# Fitting a minibinder to the substrate groove of caspase-3

Caspase-3, a protease of apoptosis, cuts after aspartate, and its groove poses a mixed chemical problem. A basic pocket lies beside exposed backbone and aromatic walls, while a neighbouring helical surface combines hydrophobic patches with charges. A binder must cover the greasy parts without leaving the polar groups unpaired.

Target sequence: MENSENSVDSKSIKNSETKILHGSKSMDSGISLDNSYKMDYPEMGLCIIINNKNFHKSTGMAARSGTDVDAANLRETFMNLKYEVRNKNDLTWEEIVDLMHNVSKEDHSKRSSFICVLLSHGDEGRIFGTNGPVDLRILASFFRGDYCKSLTGKPKLFIIQACRGTELDCGIETDSVEDDMACQKIPVEADFLYAYSTAPGYYSWRNSKDGSWFIQSLCAMLKLYAPKLELMHILTRVNRMVATEFESFSFDPTFHAKKQIPCIVSMLTKELYFYH

Starting binder: MTIEELEAAIARLEVLKAEAEEAGDEERAIRLAERIIGLQFRLRQKKSPYQYIDSGNPGLVNKLNRLADELNQ

Backbone model:
Amino acid sequence: MENSENSVDSKSIKNSETKILHGSKSMDSGISLDNSYKMDYPEMGLCIIINNKNFHKSTGMAARSGTDVDAANLRETFMNLKYEVRNKNDLTWEEIVDLMHNVSKEDHSKRSSFICVLLSHGDEGRIFGTNGPVDLRILASFFRGDYCKSLTGKPKLFIIQACRGTELDCGIETDSVEDDMACQKIPVEADFLYAYSTAPGYYSWRNSKDGSWFIQSLCAMLKLYAPKLELMHILTRVNRMVATEFESFSFDPTFHAKKQIPCIVSMLTKELYFYH
Amino acid sequence: MTIEELEAAIARLEVLKAEAEEAGDEERAIRLAERIIGLQFRLRQKKSPYQYIDSGNPGLVNKLNRLADELNQ
């Protein structure tokens, strides 16, 4: 039996539940009645952008032209949302692990949330450092409640622009019955959200002049809707934008006229508004 | 749609958005802004049509990405 009446998405648009009832006052000590995350800490939090463009020759991986456009767009977008943005470029998998570990050891007590953006090559469940892959579960594990107490109960967002396999979406949705969604192996953790650029098992597309389809759409929808909509509704608009406004062009028929659908994986327990 | 048709559609929608803003119709202005953004994405793709993938599997995929680099220059 589904619990659709507890859905986060529909009530967030009206914003009526973000206010204390007209009984303004009463008691609030020890018992939370809020349906949304507390986002009025002194700081919104960190936004770590890992931007991998150039890869070691031994990997055989092509340079990711256009990713600097994505990184700049993300920096501007999240700075406007009052995040403390830290851009890192061309990190090895060991450096990514060390960075995540060190960030998880910071004191986040005055921060409302945490965001990590990963821009790289990838496959299912893995993101590539410049010298090879690392399991996304390892990176996220540093931020679990038993390791990062100052973020316990706070939203932790991982935004991932990378391929998740080798499947191509031909744009015929009624025939897309593969078990790609059923093959998802993501950690089940409270207050984590994974915003994947593409469905499990699929390629993820990027333009060398404009950036990736997903990051272009994400930044545009955040700029337009972050003052007004709850996060899941913003991400649904991103899904629609990527699905409807992008299509590949290639002289190789194998890669021509392909589509993409992003994938929202939420273990959040409350609604998230970027305003208070 | 052609580039010219996209540009004309964007220009018309920008006028309608400005009118909605002047009238204080914020909800209409935002819906128009979103539509303009979508048309702008389509326009940019027509100006730089070759796309790349972010695969962890080299080989034919990396050949495609290199070819797109050459054709988009």

The 73-residue binder laid its second helix against the target's helices, threaded a loop through the groove, and continued into a third helix. All structures and binding effects described here were predicted by computation, and none was measured. Each mutant was made from the best design so far, the parent, and replaced it only by ranking better.

## 1. P58I

P58I ranked about the same as the parent. On the binder's third helix, proline had rested against target Gly60, whereas isoleucine leaned on neighbouring Met61. One small nonpolar contact apparently served as well as another.

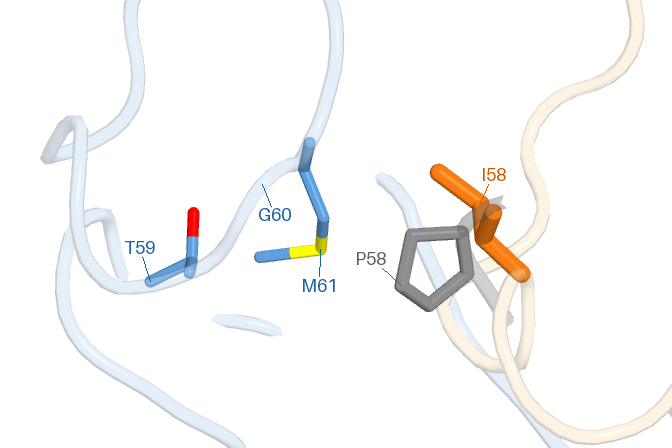
P58I near target Thr59, Gly60 and Met61, with the old side chain gray, the new one orange and target residues blue. Throughout, dashed lines are the polar contacts of just the one model drawn; the text goes by what most predictions agree on, which may be fewer bonds.

## 2. L64A

The predicted effect of L64A was neutral. Alanine still reached target Phe255 from the third helix, although binder Tyr52 and Val61 stopped packing on target Arg206 and Tyr203, respectively. Leucine's extra bulk seemed dispensable.

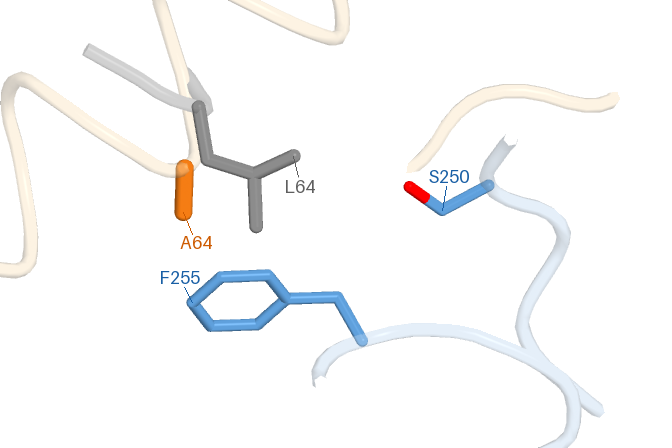
L64A beside target Ser250 and Phe255.

## 3. F41Q+D54W

F41Q+D54W ranked far worse. In the binder's loop, Asp54 had formed salt bridges with target Arg64 and Arg206 and hydrogen bonds with Gln161 and the groove's backbone, much like a substrate aspartate. Tryptophan packed there but made none of these bonds. On the second helix, Gln41 kept only target Met241 and Phe246 from phenylalanine's broad patch. Losing the charge pairing was probably costly, though either mutation could have contributed.

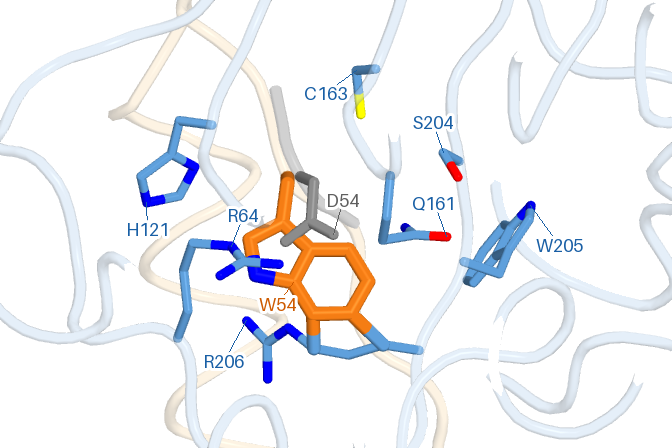
D54W among target Arg64, Gln161, Cys163, Trp205 and Arg206.

## 4. R35K

R35K left the ranking essentially unchanged. Arginine on the second helix had formed a salt bridge with target Glu245, while lysine found no stable partner. Binder Arg42 also paired with that glutamate, perhaps making the lost bridge redundant.

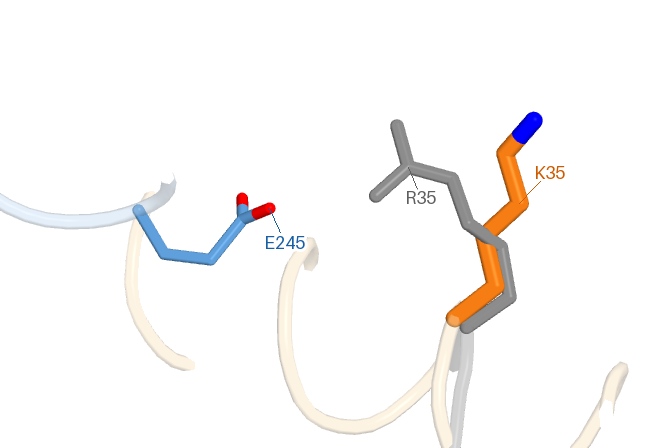
R35K near target Glu245.

## 5. E26M+F41Q

For E26M+F41Q, the predicted effect was negative. Binder Glu26 had only grazed target Lys228, and methionine made no lasting contact. Gln41 hydrogen-bonded to target Ser217 but gave up phenylalanine's packing on Gln216, Ser217 and Ala220. A polar amide on this largely nonpolar patch is the likelier culprit, although F41Q was never tested alone.

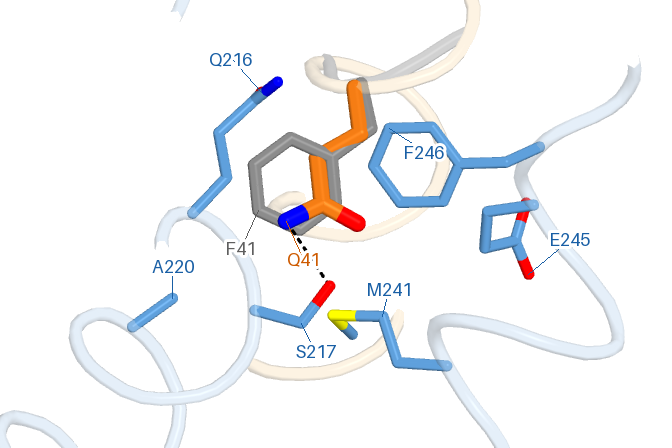
F41Q facing target Gln216, Ser217, Ala220, Met241 and Phe246.

## 6. I30P+R44S

I30P+R44S ranked level with the parent. Both sites lay on the second helix. Proline only brushed target Leu224, Tyr225 and Lys228, where isoleucine had packed, and serine replaced arginine's packing against target Asp210 with a hydrogen bond. Proline usually strains a helix, yet the pair showed no net penalty.

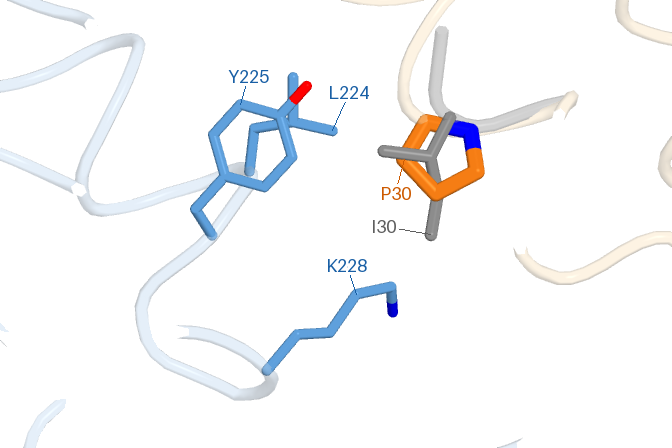
I30P opposite target Leu224, Tyr225 and Lys228.

## 7. I30V+Q51N

I30V+Q51N made no appreciable difference to the ranking. Valine preserved isoleucine's contacts. In the loop, the shorter Asn51 lost target Asn207 and Ser248 but still packed on Trp205 and hydrogen-bonded to Trp213, which may have been enough.

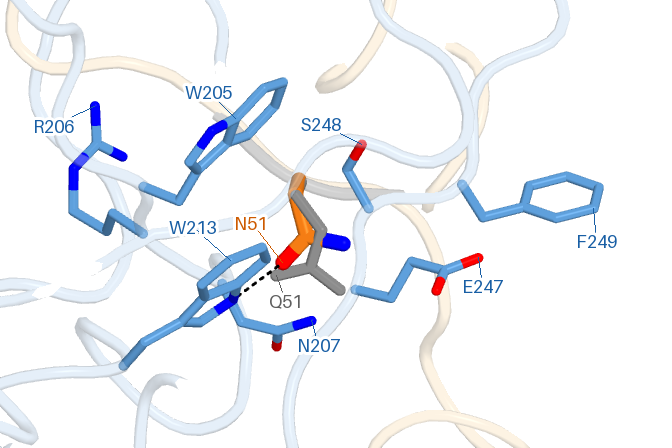
Q51N near target Trp205, Asn207, Trp213 and Ser248.

## 8. I30W+G38F

With I30W+G38F, the predicted effect was strongly negative. Tryptophan covered the same target residues as isoleucine, and Phe38 packed on target Met241 and Glu245, which glycine had scarcely touched. Along the same helix, however, binder Ala33, Glu34 and Arg35 lost contacts with target Leu224, Met221 and Glu245, respectively. The added bulk, at either site or both, may have kept the helix from seating properly.

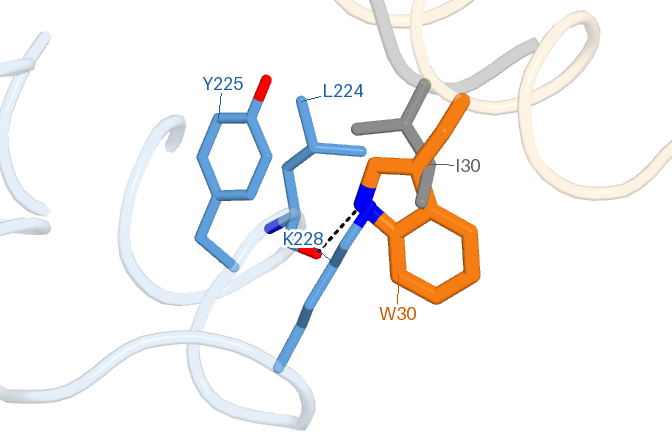
I30W against target Leu224, Tyr225 and Lys228.

## 9. N62M

N62M ranked much like the parent. Asparagine on the third helix had hydrogen-bonded to the backbone of target Gly60, and methionine made no persistent contact. Water could plausibly replace such a peripheral bond at little cost.

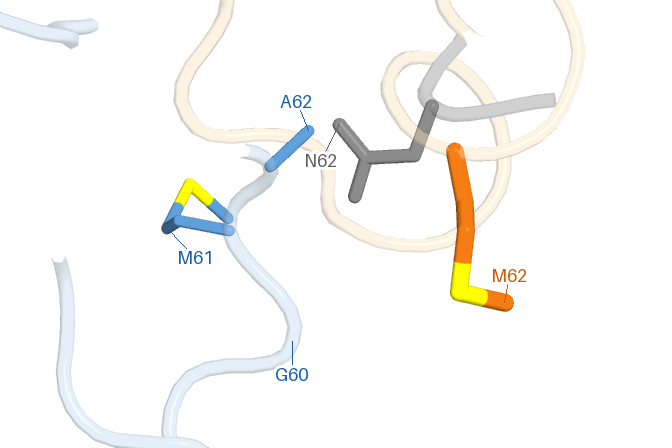
N62M near target Gly60, Met61 and Ala62.

## 10. I53V

I53V had a neutral predicted effect. The smaller loop residue lost target Phe255 but stayed against Tyr203 and Trp205, while binder Gln51 lost its hold on target Asn207. A branched hydrophobic group between the aromatic rings appeared sufficient.

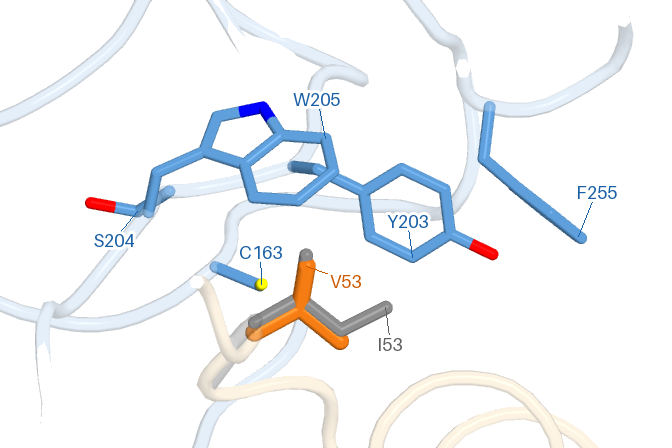
I53V beside target Tyr203, Trp205 and Phe255.

## 11. N62V

N62V ranked neither better nor worse. Valine could not make asparagine's side-chain hydrogen bond and only skimmed target Gly60. As with methionine, the result suggested that this bond mattered little.

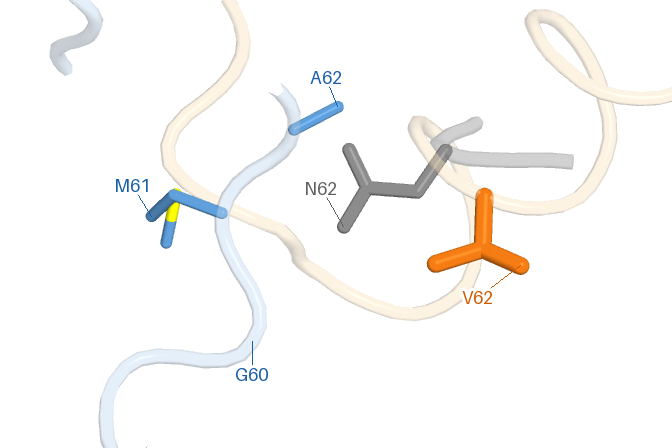
N62V near target Gly60, Met61 and Ala62.

## 12. R35S+S55H

R35S+S55H also left the ranking about where it was. Ser35 gave up the salt bridge to target Glu245. In the loop, His55 kept serine's backbone bond to target His121 and extended its packing beyond Cys163 and Tyr203 to Gly165 and Thr166. There was evidently room for a ring, but the pair brought no net gain.

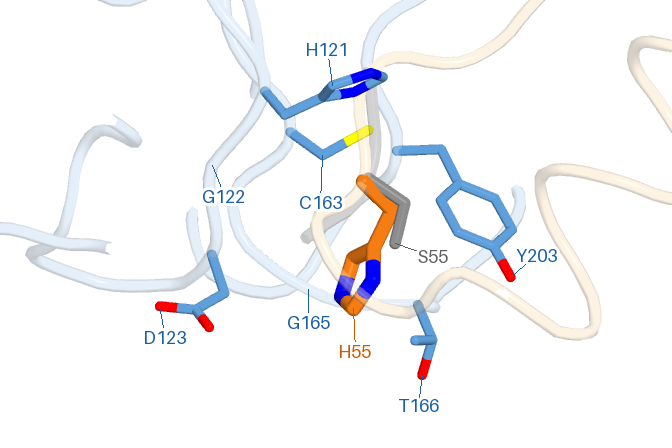
S55H among target His121, Cys163, Gly165, Thr166 and Tyr203.

## 13. F41I+L71I

The predicted effect of F41I+L71I was negligible. Ile41 lost target Gln216, Ser217 and Ala220 but packed on Met241, Glu245 and Phe246, while Ile71 on the third helix kept leucine's contact with target Phe251. Glutamine at binder position 41 had lost similar packing in mutants that ranked worse, so hydrophobic character may matter more there than coverage.

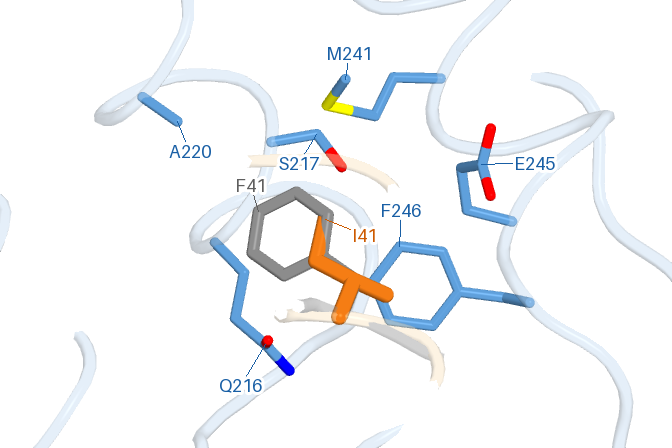
F41I facing target Ser217, Ala220, Met241, Glu245 and Phe246.

## 14. R44D+Y50F

R44D+Y50F ranked better and became the parent. In the loop, Phe50 packed on target Phe249 and Phe251 just as tyrosine had, and binder Ser48 gained a further hydrogen bond to target Asn207. Asp44, replacing an arginine that had packed on target Asp210, put like charges close together, which should be unfavourable. Removing the hydroxyl may have suited the aromatic patch, but the contacts do not clearly explain the gain or assign it to either mutation.

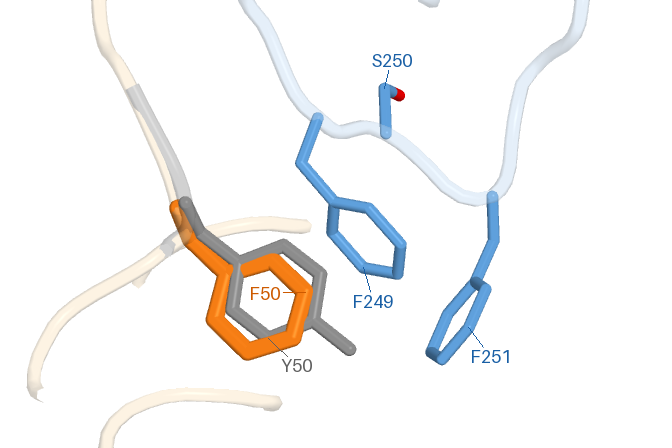
Y50F beside target Phe249, Ser250 and Phe251.

## 15. Y52N

Y52N had a positive predicted effect and was carried forward with R44D+Y50F. Asparagine kept tyrosine's backbone hydrogen bonding and packing with target Arg206 but no longer touched Ser208. A small polar residue may suit this polar stretch of the groove better than a ring, although no new contact accounted for the improvement.

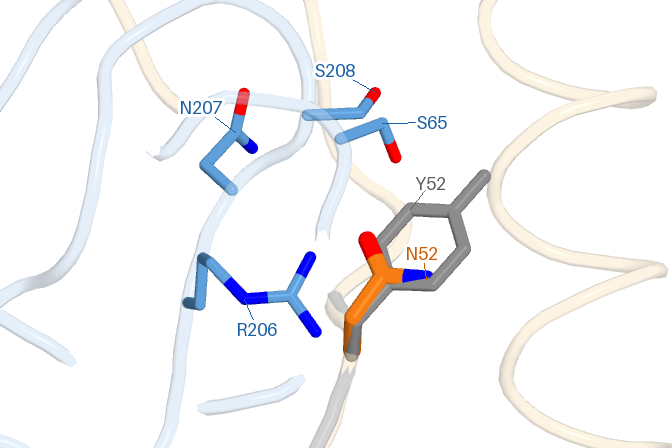
Y52N near target Ser65, Arg206, Asn207 and Ser208.

## 16. F50K+L64Y

F50K+L64Y ranked worse than the new parent. Lys50 abandoned target Phe249 and Phe251 for Ser208 and a backbone bond to Asn207, while binder Ser48 and Gln51 each lost a hydrogen bond to that asparagine. Tyr64 kept leucine's contact with target Phe255 and added Trp205. Uncovering the phenylalanine pair seems the likelier cause, though crowding by tyrosine cannot be excluded.

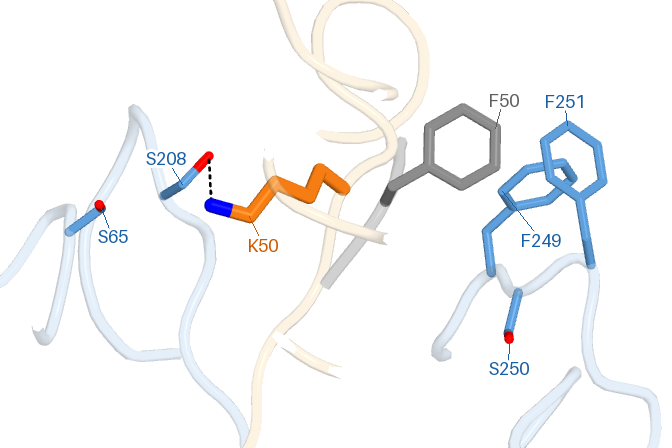
F50K near target Ser208, Phe249 and Phe251.

## 17. Q45V+Q51M

The predicted effect of Q45V+Q51M was negative, so the parent stood. Val45, on the second helix, still packed on target Phe246 but lost glutamine's hydrogen bonds to the backbone of Glu245 and Glu247. Met51 likewise kept glutamine's packing without its bonds to target Asn207 and Trp213. Covering polar groups without pairing them probably carried a cost at one or both sites.

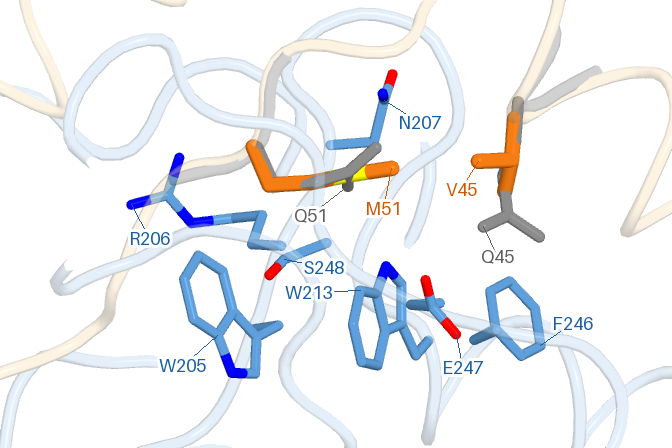
Q45V+Q51M among target Trp205, Asn207, Trp213, Phe246 and Glu247.

## What the predictions favor

The best design carried R44D+Y50F+Y52N and ranked better than the start, with a confidently predicted interface.

Final binder: MTIEELEAAIARLEVLKAEAEEAGDEERAIRLAERIIGLQFRLDQKKSPFQNIDSGNPGLVNKLNRLADELNQ

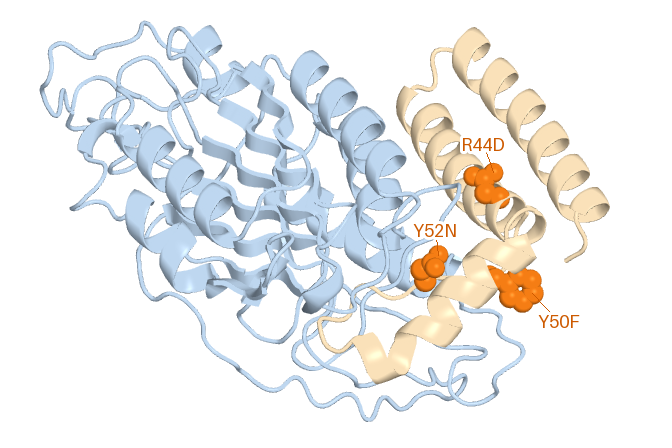
The final complex, with the target pale blue, the binder pale orange and side chains that differ from the start as orange spheres.

In the binder's loop, the predictions favor aspartate at 54, paired with target Arg64 and Arg206, and a branched hydrophobic residue at 53, against target Tyr203 and Trp205. Binder position 52 did better as asparagine than as tyrosine, the only gain traced to a single mutation. Position 51 appears to want an amide that reaches target Trp213, and position 50 an aromatic ring on target Phe249 and Phe251.

On the binder's second helix, they favor a hydrophobic residue at 41, over target Met241 and Phe246, and glutamine at 45 to pair with the target's backbone. Binder Glu34, Ile37 and Arg42 also lined the interface but were never varied, while positions 35, 58 and 62 tolerated the substitutions tried.

The cautions all come from double mutants and so remain inferences. The predictions argue against large rings at binder positions 30 and 38 together, polar residues at 41 or 50, purely nonpolar residues at 45 and 51, and giving up the aspartate at 54.